The target was a DUF732 domain-containing protein from Mycobacteriaceae.

Target sequence: MAAAASATAEPFASGPGEQQYLAAVDQYLLRPRPTDDVVLKAGHQACQVRRSGGSSDDAKGIIWDTLEDGGSRRFSSAEVGSVVHVAVDNLCPEVGYP

Starting antibody Fv, with each chain numbered sequentially: VH: EVQLVESGGGLVQPGGSLRLSCAASGFTLSDYKMHWVRQAPGKGLEWVAYIRLRRSFKSYADSVKGRFTISADTSKNTAYLQMNSLRAEDTAVYYCARSMSRSDTPLRGINPDGLLYWGQGTLVTVSS VL: DIQMTQSPSSLSASVGDRVTITCRASQSILDSLAWYQQKPGKAPKLLIYSASNLQSGVPSRFSGSRSGTDFTLTISSLQPEDFATYYCQQDFSFPYTFGQGTKVEIK

Predicted complex (target, then binder):
Amino acid sequence: MAAAASATAEPFASGPGEQQYLAAVDQYLLRPRPTDDVVLKAGHQACQVRRSGGSSDDAKGIIWDTLEDGGSRRFSSAEVGSVVHVAVDNLCPEVGYP
Amino acid sequence: EVQLVESGGGLVQPGGSLRLSCAASGFTLSDYKMHWVRQAPGKGLEWVAYIRLRRSFKSYADSVKGRFTISADTSKNTAYLQMNSLRAEDTAVYYCARSMSRSDTPLRGINPDGLLYWGQGTLVTVSS
Amino acid sequence: DIQMTQSPSSLSASVGDRVTITCRASQSILDSLAWYQQKPGKAPKLLIYSASNLQSGVPSRFSGSRSGTDFTLTISSLQPEDFATYYCQQDFSFPYTFGQGTKVEIK
């Protein structure tokens, strides 16, 4: 909970959905993780893929490089998949499930 | 010194194919993000394609998706753009470009894809 | 796709003038915007990355700023060598997109 509150104070988060997304990411991505701006970029990239009709696997492929370019560490498929999931829930819920 | 040299442009008929090459020197291609950008005569810039060799991720502009393929050969330190089903509107100067890397910026946690190095361009003309 | 709308499409100014070019994104792109200069017959040159960061070797008269989805390139005192076309580009989400360009003519 303290990490989630800290994430909502980052200067790049600009709306309730982005603040909720950052907080949710902290529940699924163990530290170290990329900075909030990188995590937000990844979430919006995932949503762009899903809005264009791409699958969750397509979204994972795109954002995996974005997350690892932040330089914090390598991420597992499960971690990247969780980021896609929380991005949909908080940034683009209109794309829905399946 | 970082250098990108495009080649393979020329005159081609509609429906035809052409492969552009981007020979890279001064850096190892597999460590970077590569792009193709085109500019129709008298027009603005249009981003075309992107490749990052780690995880073999590729992305394309909607205008070329399904017709163009970006690839690379790390043993030759060369990126490629395979262009199929060419149309008159594909007529342009084609540039290859390399993104900034983490070492090109003092800012931590930033992942910019600003196009720092560009080749000189190669002209593709699609005409009957 | 994210549309980048530049204004003006062209302008004329005198040496020494302050020049401002704007670029508006159709949705939030955070600071993920670059500015390029292109002179006739040459490849583009990166001026600004991540909205406000001056690329090495670019004169300090160039600066970039962001307000929401509005981005500004400013040339504080226009020089004869600044005759060129300027493009913004978002690098936030694929496909990356350029603005239409702004041609700067020196009177």

All structures and binding effects described here came from computer prediction rather than laboratory measurement.

The first trial made the change N111D in heavy-chain CDR-H3, where the asparagine rested against the target's D69. The variant was predicted to underperform the parent sequence, which was kept. No reliable binding pose emerged, plausibly because the new negative charge repelled D69.

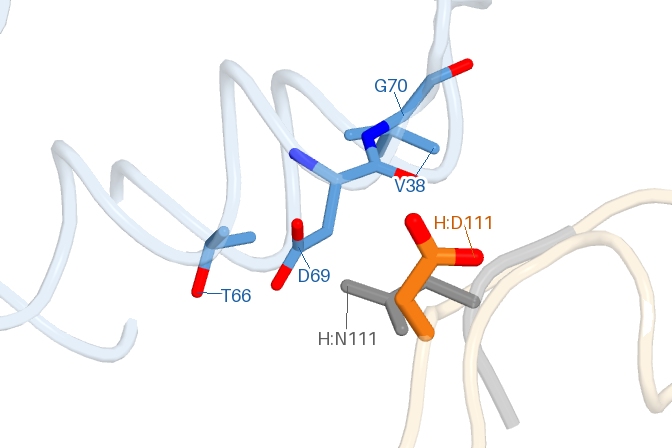
Heavy-chain N111D near target V38, T66, D69 and G70, with the old side chain in gray, the new one in orange and target residues in blue. In every panel, a dashed line is a polar contact in that particular model; the text goes by what most predictions agree on, which may be fewer bonds.

Next came heavy-chain R55S in CDR-H2. The arginine lay against the target's W64 and formed a salt bridge with its E68. Predicted binding trailed that of the parent sequence, and the change was dropped. The variant's placement was uncertain, but serine presumably lacked both the reach to cover the tryptophan and the charge to pair with the glutamate.

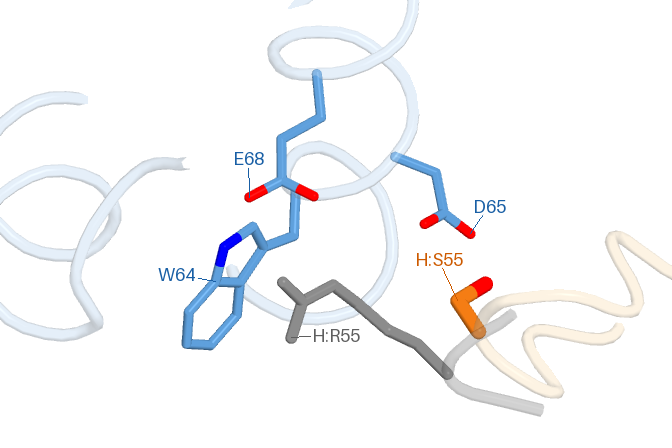
Heavy-chain R55S, laid onto the parent's pose, with target W64, D65 and E68.

Light-chain L30F replaced a CDR-L1 leucine that touched F12 in a target loop. The change was expected to improve binding, and the variant became the parent sequence. In a shifted pose, the phenylalanine met both F12 and the target's H44, and light-chain Q27 gained a hydrogen bond to target Q48. The larger ring probably suited these aromatic neighbors, although heavy-chain F57 left target I62 and light-chain D31 left F12.

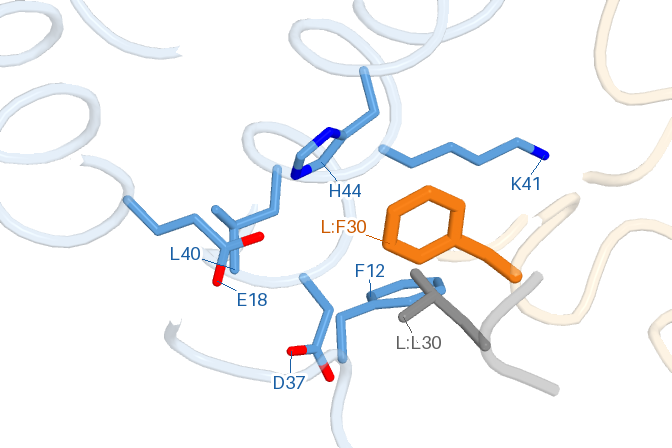
Light-chain L30F among target F12, E18, D37, L40, K41 and H44.

Next door, light-chain D31G removed an aspartate that now had no consistent contact with the target. Predicted recognition was far poorer than in the parent sequence, so the aspartate stayed. No dependable pose was found, and the contacts did not explain the loss. Glycine may have made CDR-L1 too flexible.

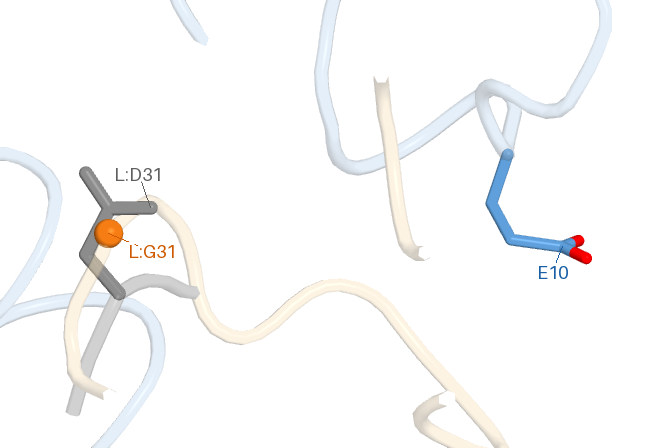
Light-chain D31G, shown with target E10.

Heavy-chain N111D was then tried with light-chain F30 in place, the asparagine still lying against target D69. In this binder, the change sharply reduced predicted binding and was rejected. Again the antibody found no convincing pose, consistent with a penalty for putting one carboxylate beside another.

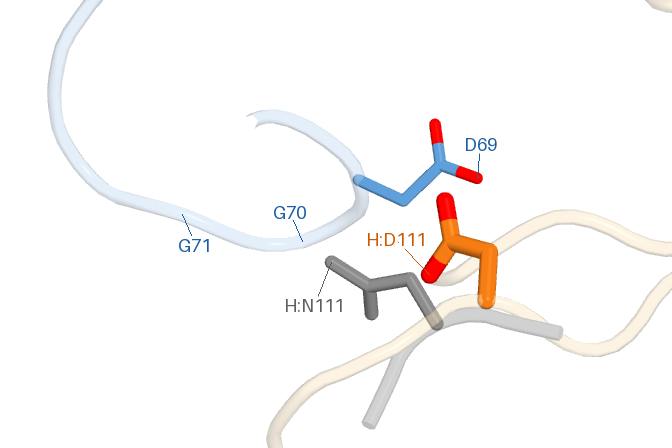
Heavy-chain N111D near target D69, G70 and G71.

Light-chain S93L altered a CDR-L3 serine that touched the target's Q48. The variant was predicted to associate far more readily than the parent sequence and took its place. Leucine spread across target H44, Q45 and Q48, probably covering helix surface that serine was too short to reach.

The pose also moved. Heavy-chain R54 and R55 gained salt bridges to target D65, heavy-chain F57 returned to target I62, and heavy-chain D113 escaped an unfavorable closeness to D65. These gains may have contributed, even as light-chain Q27 lost its bond to Q48 and light-chain F30 left H44.

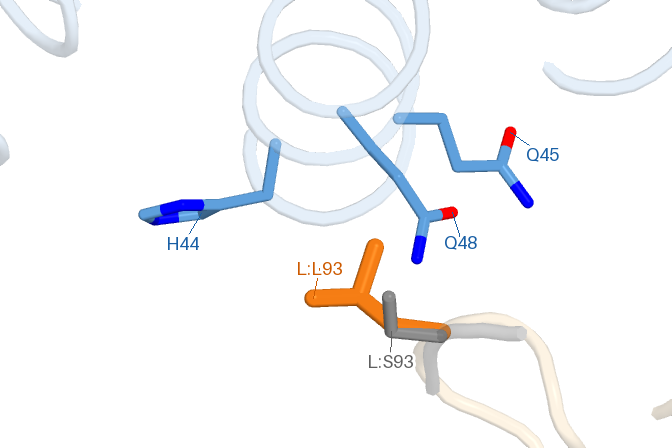
Light-chain S93L with target H44, Q45 and Q48, the old binder laid onto the new pose.

The following trial was light-chain F94L. This CDR-L3 phenylalanine leaned on target I62 while its backbone hydrogen-bonded to target Q48. The variant underperformed the parent sequence in the prediction and was set aside. The backbone bond survived, but the I62 contact vanished, as did a hydrogen bond from heavy-chain N111 to target D69. Leucine was probably too short to stand in for the ring.

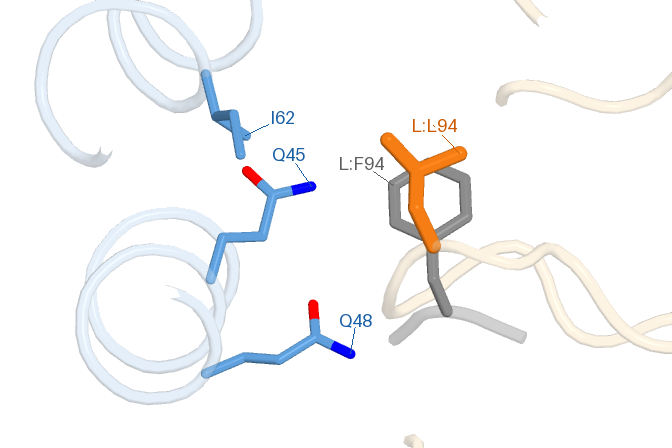
Light-chain F94L beside target Q45, Q48 and I62.

Light-chain L93K put a charge where leucine covered target H44, Q45 and Q48. Modelled binding resembled that of the parent sequence, which kept its leucine. Lysine touched only H44, and the CDR-H2 arginines traded partners, with heavy-chain R52 moving from target D65 to D69. Lysine's long hydrocarbon stem may have partly substituted for leucine, with the rearrangement making up the rest.

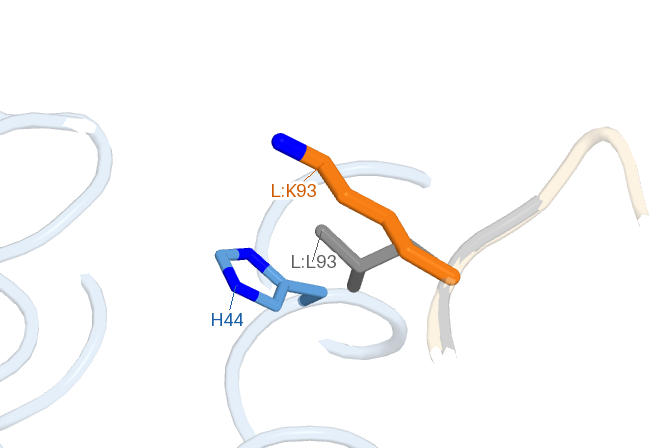
Light-chain L93K with target H44, the old binder laid onto the new pose.

Light-chain D31N replaced an aspartate that by now grazed the target's F12 and D37. It was expected to strengthen binding and was carried forward. The asparagine settled against D37 and hydrogen-bonded to it. Elsewhere, heavy-chain R54 gained a salt bridge to target D69, while heavy-chain N111 lost its hydrogen bond there. The likely benefit was exchanging a repelling charge for a similarly shaped hydrogen-bond donor.

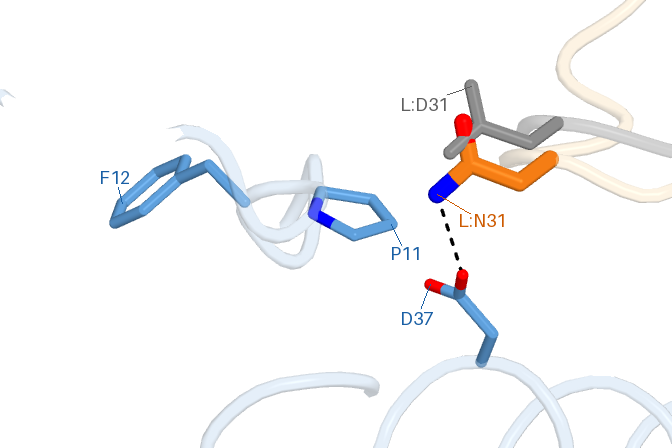
Light-chain D31N near target P11, F12 and D37.

In CDR-L3, light-chain F92L swapped out a ring that lay against target K41 and H44. Predicted recognition was about equal to that of the parent sequence, and the change was not adopted. Leucine kept the K41 contact and made a backbone hydrogen bond to target Q45, while light-chain F30 picked up H44. An aromatic ring did not seem essential here.

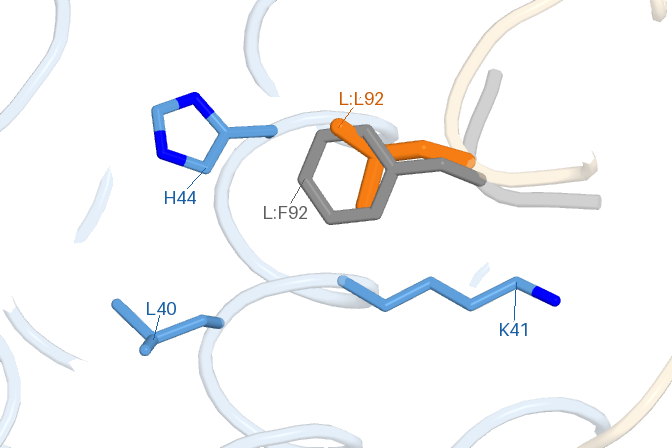
Light-chain F92L beside target L40, K41 and H44.

Heavy-chain G109N added a side chain to a CDR-H3 glycine whose backbone hydrogen-bonded to T35 and G70 in the target's loops. The change did not appreciably alter predicted binding, and glycine remained. Asparagine kept backbone bonds to both and touched target P34, though heavy-chain R54 lost its salt bridge to target D69. This site apparently relied on the main chain.

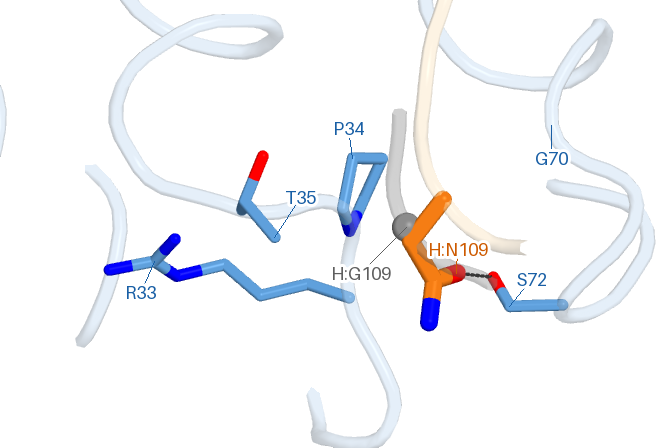
Heavy-chain G109N among target R33, P34, T35, G70 and S72.

Light-chain L93S restored the original serine where leucine spanned target H44, Q45 and Q48. The variant was predicted to associate far less readily than the parent sequence, so leucine stayed. Serine only brushed Q48. The light-chain N31 bond to target D37 also disappeared, along with salt bridges from heavy-chain R54 and R55 to target D69 and E68. A longer side chain here seemed to steady the wider interface.

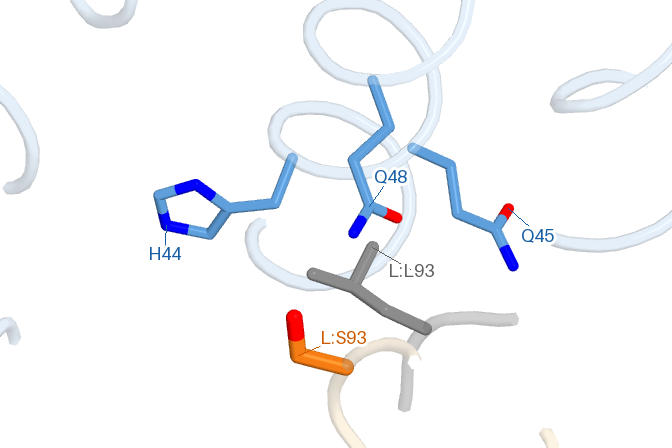
Light-chain L93S with target H44, Q45 and Q48.

Light-chain F92M revisited the phenylalanine lying against target K41 and H44. The variant's computed binding paralleled that of the parent sequence, which was retained. Methionine kept both contacts and made a backbone hydrogen bond to target Q45. Light-chain F30 gained contact with target D37 and H44, while light-chain N31 lost its D37 hydrogen bond. Like leucine, methionine probably supplied enough nonpolar surface.

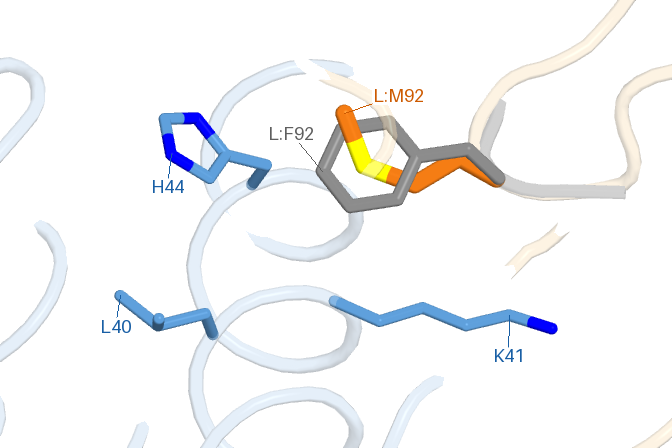
Light-chain F92M beside target L40, K41 and H44.

Light-chain F92E offered an acid in place of the same ring next to target K41 and H44. Predicted binding fell far behind that of the parent sequence, and the change was discarded. Glutamate touched K41 without forming a salt bridge and lost H44, while heavy-chain R54 lost its bridge to target D69. Partly burying an unpaired charge was probably costly at a site where the nonpolar residues had been tolerated.

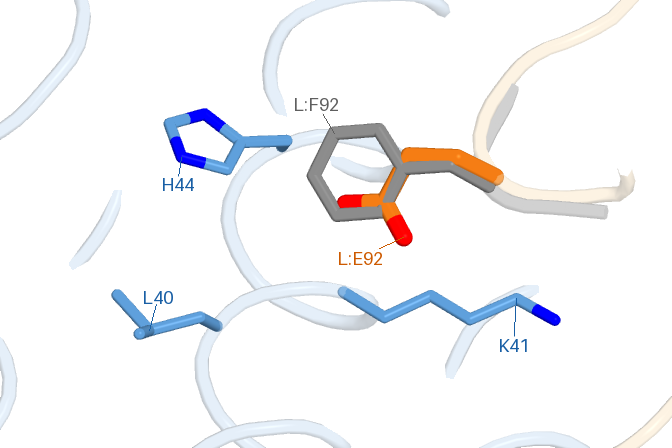
Light-chain F92E beside target L40, K41 and H44.

Heavy-chain P112V replaced a CDR-H3 proline with no lasting target contact. The change was expected to improve binding and joined the parent sequence. Valine nestled against target D69 and G70, heavy-chain R108 reached target G71, and heavy-chain R52 gained a salt bridge to D69. Heavy-chain N111 gave up contacts with target V38 and T66 and a backbone bond to target K41. Removing proline's constraint may have let the loop fit the end of the target helix more closely.

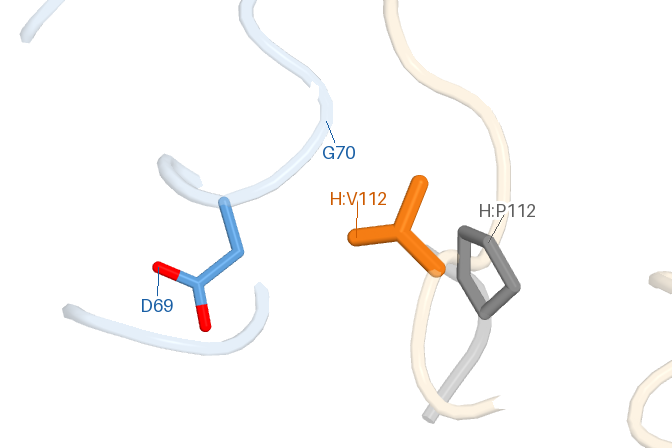
Heavy-chain P112V with target D69 and G70.

Heavy-chain D113N neutralized the adjacent aspartate, which formed a salt bridge with target K41. Predicted recognition matched that of the parent sequence, and the aspartate was kept. Asparagine hardly reached K41, but light-chain D91 took over the salt bridge. That handover may have cushioned the change, despite heavy-chain V112 leaving target G70 and light-chain Y96 losing a hydrogen bond to target Q45.

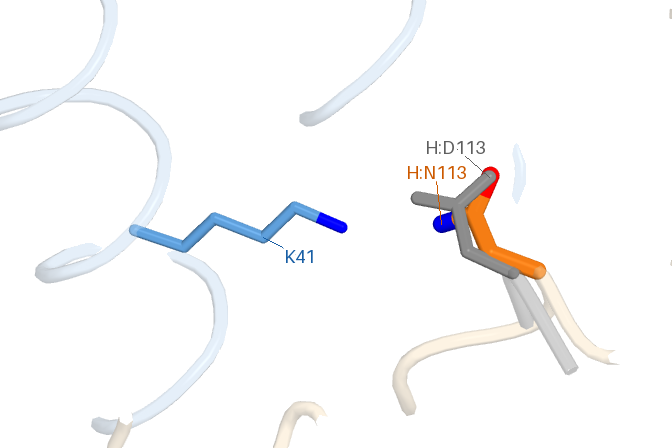
Heavy-chain D113N with target K41.

Heavy-chain R102K exchanged a CDR-H3 arginine that rested on target G71. It left predicted binding essentially unaltered and was not carried forward. Lysine made the same contact, suggesting that either long, basic side chain could serve.

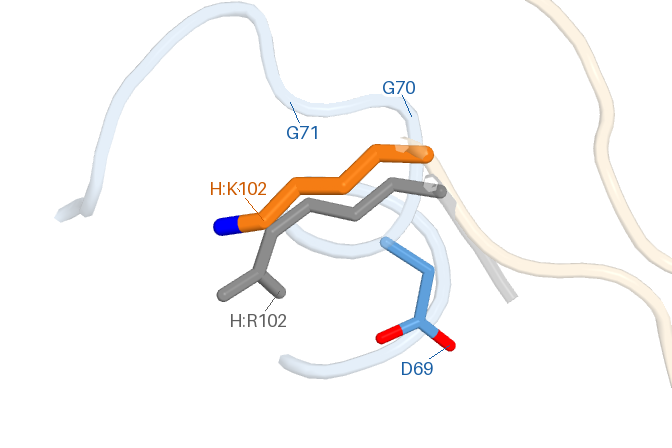
Heavy-chain R102K near target D69, G70 and G71.

Heavy-chain R52L replaced a CDR-H2 arginine that lay against target D65 and formed salt bridges with D65 and D69. The variant was predicted to associate about as readily as the parent sequence, which stood. Leucine still touched D65 but could not form the bridges. Meanwhile, heavy-chain R102 hydrogen-bonded to the backbone of target E68, the backbone of light-chain G68 bonded to target E10, and light-chain D91 paired with target K41. These gains and the remaining basic residues may have compensated.

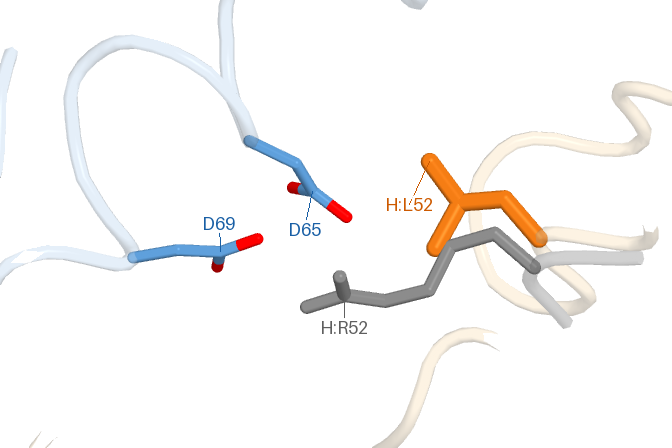
Heavy-chain R52L with target D65 and D69.

The best design overall carried light-chain L30F, D31N and S93L together with heavy-chain P112V. It was predicted to bind far better than the starting antibody, with a confidently modelled interface.

Final sequence: VH: EVQLVESGGGLVQPGGSLRLSCAASGFTLSDYKMHWVRQAPGKGLEWVAYIRLRRSFKSYADSVKGRFTISADTSKNTAYLQMNSLRAEDTAVYYCARSMSRSDTPLRGINVDGLLYWGQGTLVTVSS VL: DIQMTQSPSSLSASVGDRVTITCRASQSIFNSLAWYQQKPGKAPKLLIYSASNLQSGVPSRFSGSRSGTDFTLTISSLQPEDFATYYCQQDFLFPYTFGQGTKVEIK

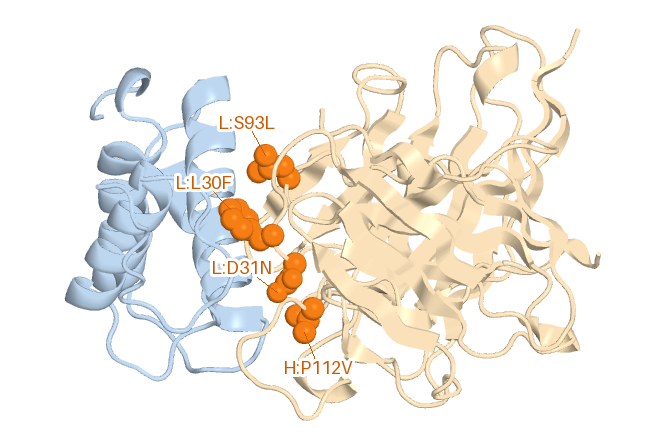
The final complex, with the target in pale blue, the binder in pale orange and side chains that differ from the start as orange spheres.

For this target, the predictions favored substantial side chains along the helix bearing K41, H44, Q45 and Q48. Light-chain 93 did well with leucine or lysine, light-chain 92 with phenylalanine, leucine or methionine, and light-chain 94 with phenylalanine rather than leucine. Near target F12 and D37, they favored an aromatic ring at light-chain 30 and a neutral amide at light-chain 31.

The target's acidic patch at D65, E68 and D69 was met by basic heavy-chain residues K33, R52, R54 and R55, of which R55 appeared important and R52 replaceable. In CDR-H3, the predictions favored valine over proline at 112, and the backbone at 109 held target T35 and G70. They argued against acids at heavy-chain 111 and light-chain 92, glycine at light-chain 31, and a residue as small as serine at heavy-chain 55 or light-chain 93.